# Reading a minibinder's interface with a Nocardia HEPN-like nuclease

A tryptophan stands out on one helix of the target, a MAE_28990/MAE_18760 family HEPN-like nuclease from Nocardia. Beside it runs a strip of small and aliphatic side chains, bordered by charged ones.

Target sequence: MDAESFSNSIHASLARRKRELTDIRLRIQLTDPNPSYLGWVARASIVLAYAHWEGFVKESSSKYIKLICARRIRVDQLHLSLQAACLTSHFKRAQNSEKTRYLASILTEIDDRRCNVFNVSPEKVIDTESNLSSTVFRDLVLGLGLDHHDIYDTRKAFIDETLLFARNKIAHGELVSYSRSEAVDRIDGVLLLLDVYADQLILAAKENKFLLANGEVP

The binder has 69 residues and meets this site with two helices.

Starting binder: SDDDDFDDDEEDREDWREFLEEQYDFLKAFGRAIDDQKKNGEISSDEYEVLMREFKELSEYYKDRIDEV

Every structure and every effect on binding described here is computed, not measured. Each step edits the current lead, meaning the best binder so far, and is compared with it.

## Helix 1 and the surface around target H52

Step 1. Binder W16 lies against target R16, R17, E20 and H52. What does W16H do?

Prediction: Predicted affinity is much lower, and the variant cannot be placed reliably on the target. Histidine is probably too small to cover the surface that tryptophan spans.

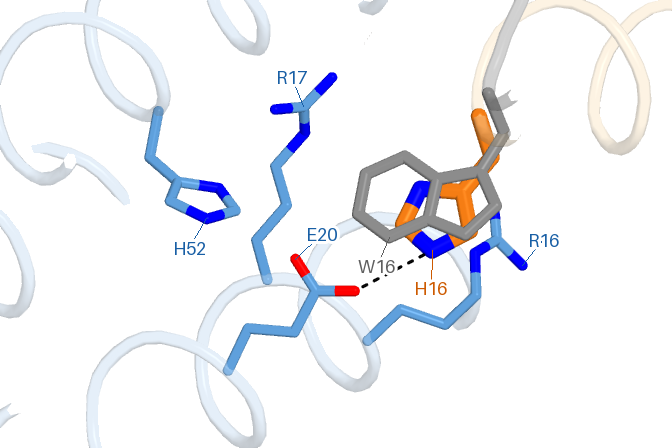
W16H beside target R16, R17, E20 and H52, with the old side chain gray, the new one orange and target residues blue. Each close-up shows one of several predicted models, with close polar atoms joined by dashes; some don't hold up in repeat predictions, and the text doesn't count them.

Step 2. One turn along, binder F19 rests on target A51 and H52. How does F19G fare?

Prediction: The edit is expected to reduce affinity greatly, with no dependable binding position. Glycine removes the ring and may also loosen the helix.

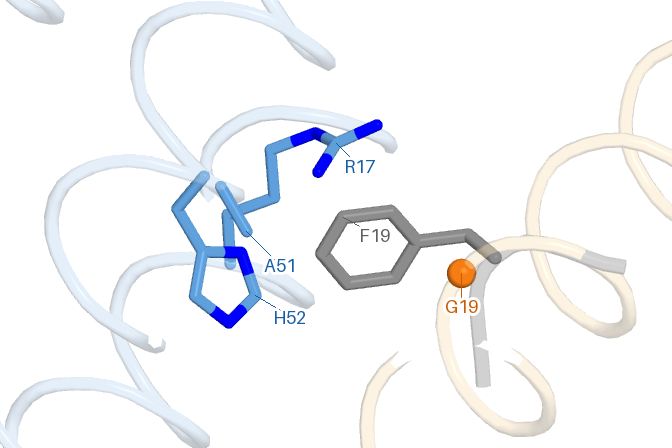
F19G overlaid on the earlier design's pose, near target R17, A51 and H52.

Step 3. Binder F19 touches target A51 and H52, F26 touches target V47, and L51, on helix 2, touches target Y37 and W40. What follows from F19W/F26I/L51R?

Prediction: The combination is predicted to weaken binding. W19 keeps both partners, I26 only grazes target V47, and R51 lies on target W40, close to target R43. Repulsion between the arginines may contribute, though it is not tested separately.

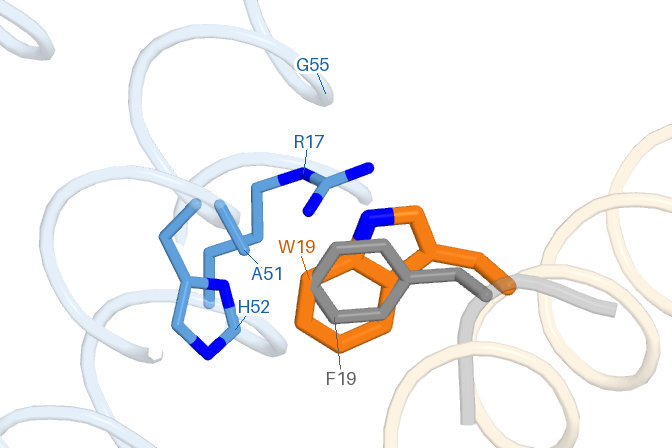
F19W with target R17, A51, H52 and G55.

## Both helices around target W40

Step 4. Binder F30, on helix 1, sits among target W40, R43, A44 and I170. F19 covers target A51 and H52, while E57, on helix 2, skims target R27. What about F19L/F30L/E57D?

Prediction: Predicted affinity is far lower, and the complex has no trustworthy arrangement. Losing two aromatic rings together may remove too much packing.

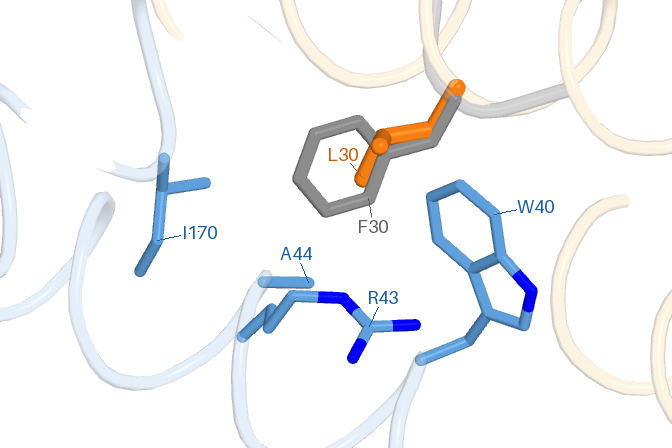
F30L overlaid on the earlier design's pose, among target W40, R43, A44 and I170.

Step 5. Binder E54, on helix 2, forms a salt bridge with target R27 and both touches and hydrogen-bonds to target Y37. Does E54D matter?

Prediction: It is expected to reduce affinity. D54 touches target V41 instead, and binder F55 leaves target W40 and A44. The shorter acid apparently cannot reach the old partners, and new links from binder E47 and E57 to target S36 and R27 do not compensate.

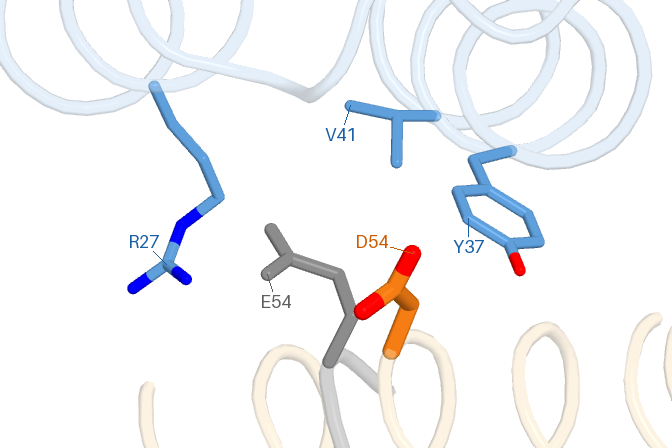
E54D with target R27, Y37 and V41.

Step 6. Binder I34, on helix 1, leans on target W40. What is the effect of I34L?

Prediction: Predicted affinity is lower. L34 still meets target W40. Binder F55 loses target A44, while binder E54 and E57 gain target V41 and R27, respectively. Different branching may shift the packing between the helices.

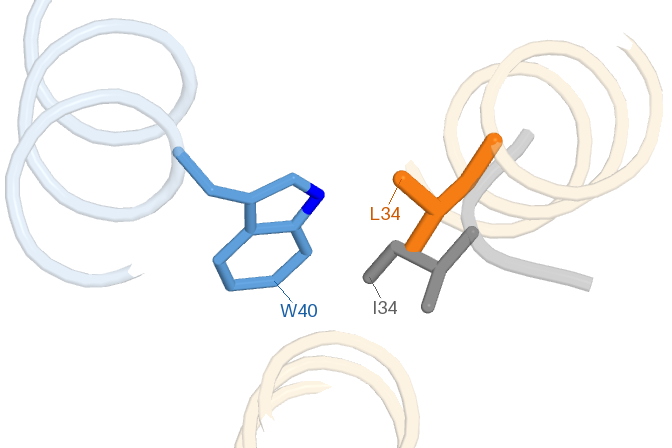
I34L beside target W40.

Step 7. Binder W16 occupies the patch around target H52, F30 adjoins target W40, and E54 pairs with target R27. How does W16D/F30D/E54D compare?

Prediction: These edits are predicted to weaken binding, and the binder's placement becomes uncertain. Small charged groups are probably poor substitutes for broad rings, since burying them means stripping away water.

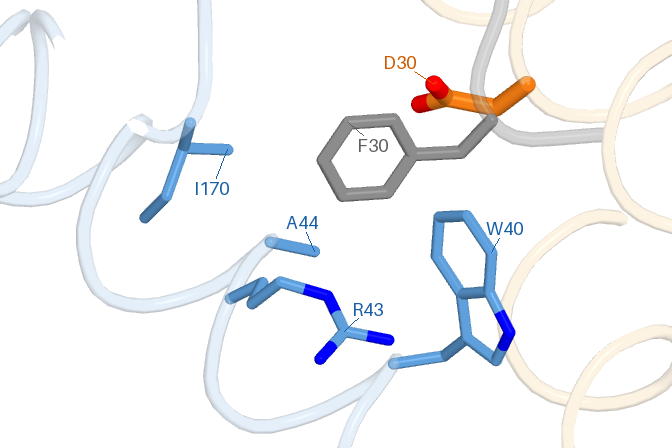
F30D overlaid on the earlier design's pose, with target W40, R43, A44 and I170.

## From target V47 to the charged border

Step 8. The current lead is still the starting binder, whose F26 on helix 1 contacts target V47. What happens with F26V?

Prediction: The edit is expected to enhance affinity greatly, and this variant becomes the current lead. V26 hardly reaches target V47, while target Y37 exchanges binder E54 for E47. The contacts do not explain so large a gain, though the ring may have crowded the interface.

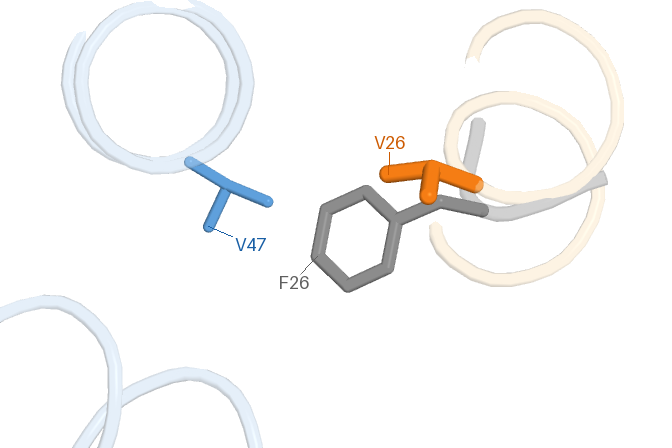
F26V beside target V47.

Step 9. Binder R65, on helix 2, forms a salt bridge with target E20 and lies against the like-charged target R19. F19 still meets target A51 and H52, and I34 meets target W40. What does F19W/I34L/R65L do?

Prediction: Predicted affinity is lower. W19 adds a hydrogen bond to the backbone of target A51, but binder W16 loses target H52. L34 stays on target W40, and L65 touches target E20 without a salt bridge. Any of these edits could contribute.

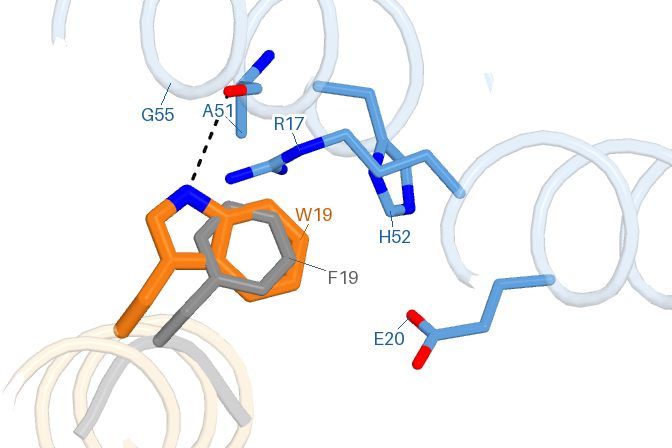
F19W among target R17, E20, A51, H52 and G55.

## The face around target Y37, W40 and R43

Step 10. With V26 in place, binder I34 still rests on target W40. How does I34L alone fare here?

Prediction: It is predicted to weaken binding sharply. L34 retains target W40 and binder E47 gains a hydrogen bond to target S36, but binder F55 loses target V41 and A44. As in step 6, isoleucine's shape may help seat helix 2.

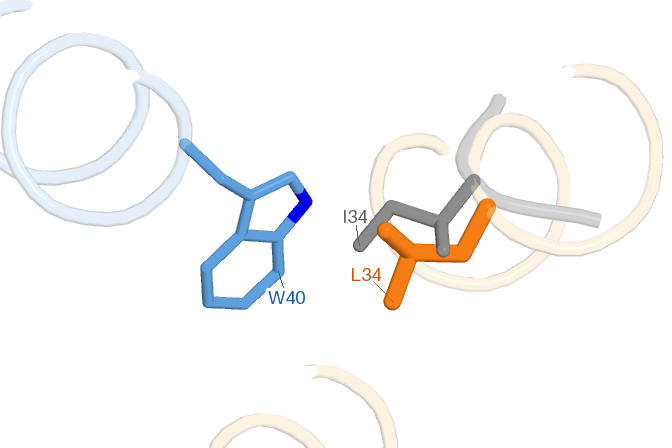
I34L next to target W40.

Step 11. Binder D8, on helix 1, brushes target M1, and I34 contacts target W40. Binder E54 pairs with target R27 and touches target V41. What comes of D8V/I34W/E54W?

Prediction: The set is expected to reduce affinity. V8 has no lasting contact, W34 stays on target W40, and W54 covers target Y37, V41 and A44. The salt bridge disappears and binder F55 loses target W40 and V41, perhaps displaced by the added bulk.

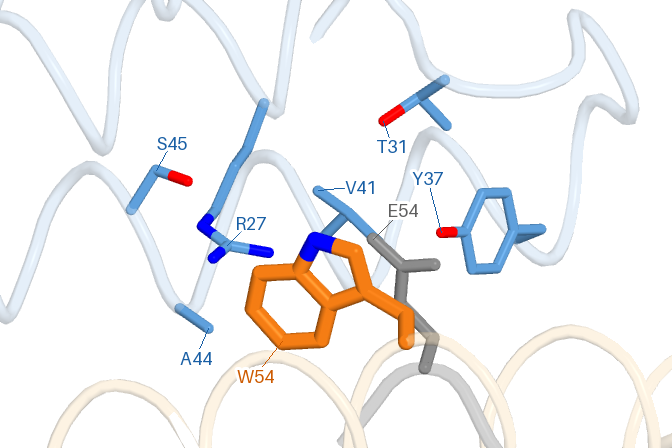
E54W with target R27, T31, Y37, V41, A44 and S45.

Step 12. Binder F30 contacts target W40, R43 and A44, L51 contacts target Y37 and W40, and E54 contacts target R27 and V41. What about F30L/L51Q/E54Q?

Prediction: Predicted affinity is higher, and these edits join F26V in the current lead. L30 fits against target W40 and A44, with a backbone hydrogen bond to the former. Both glutamines touch target W40, and Q54 also touches target V41 and hydrogen-bonds to the backbone of target Y37 and V41. The group may fit better around the tryptophan, but no single edit can be credited.

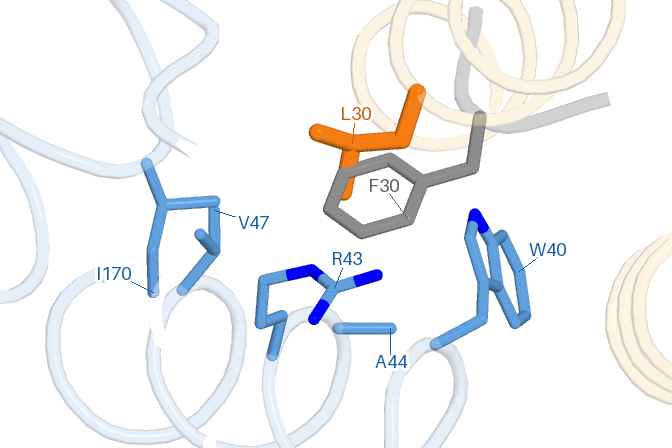
F30L among target W40, R43, A44, V47 and I170.

Step 13. Binder Q37, on helix 1, now touches L175 in a target loop. Does Q37E make a difference?

Prediction: Predicted affinity is essentially unchanged, so Q37 stays. E37 keeps that contact and adds a salt bridge to target R43, whose benefit may be offset by lost hydration.

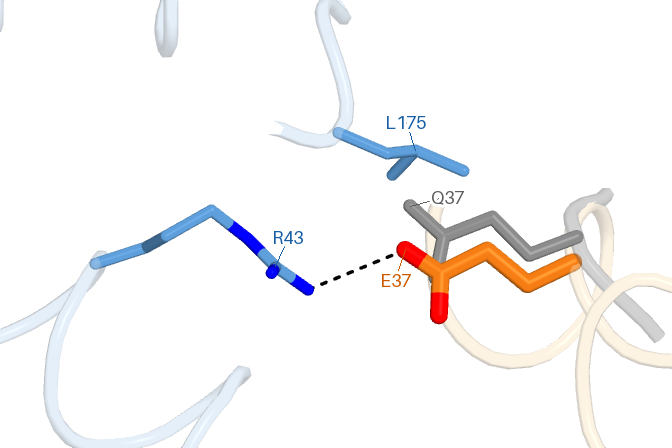
Q37E with target R43 and L175.

## Around target H52 and E20

Step 14. Binder F19 sits on target A51 and H52. On helix 2, V50 meets target Y37 and E57 just reaches target R27. What follows from F19P/V50T/E57N?

Prediction: The edits are predicted to weaken binding severely, and no reliable complex emerges. Proline is a plausible cause, since it removes the aromatic ring and disrupts helical hydrogen bonding, but the other edits may matter too.

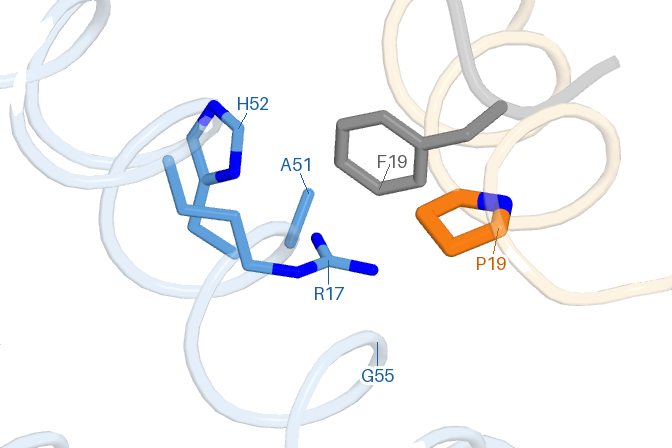
F19P with target R17, A51, H52 and G55.

Step 15. Binder R65 forms salt bridges with target E20 and D23 while lying against target R19. How does R65Q compare?

Prediction: The edit is expected to leave affinity about the same and is not kept. Q65 hydrogen-bonds to target E20, and binder Q51 to the backbone of target S36. Relief from charge repulsion may balance the lost salt bridges.

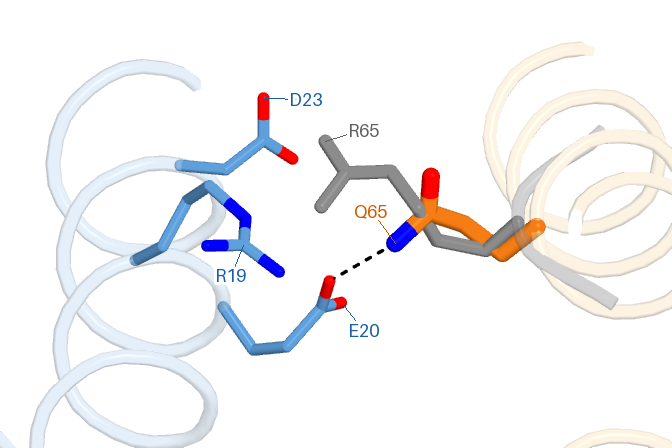
R65Q beside target R19, E20 and D23.

## The whole interface

The best design comes from step 12 and carries F26V/F30L/L51Q/E54Q. Its predicted affinity is far higher than the starting binder's, and its interface is modelled with confidence.

Final binder: SDDDDFDDDEEDREDWREFLEEQYDVLKALGRAIDDQKKNGEISSDEYEVQMRQFKELSEYYKDRIDEV

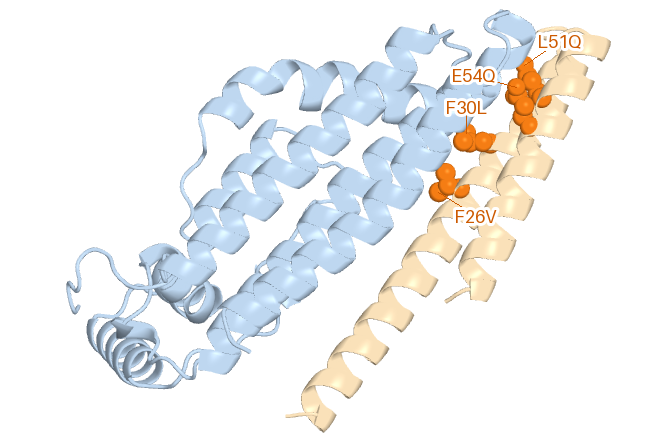
The final complex, with the target pale blue, the binder pale orange and side chains that differ from the start as orange spheres.

Near target H52, the predictions favor the binder's aromatic W16 and F19. Facing target V47, they favor a small valine at binder position 26. Around target W40, they favor branched I34 and, as a group, L30, Q51 and Q54, which combine packing with hydrogen bonds.

Binder F55, L58 and Y61 also line the modelled interface, and E11 and D12 pair with target lysines, but none was edited. Binder position 37 tolerates glutamate, and position 65 tolerates glutamine.

The predictions argue against shrinking binder W16 or F19, placing leucine at 34, or shortening E54 to aspartate. Less certainly, since these came in combinations, they disfavor proline at 19, aspartate at 30, arginine at 51, and tryptophans at 34 and 54.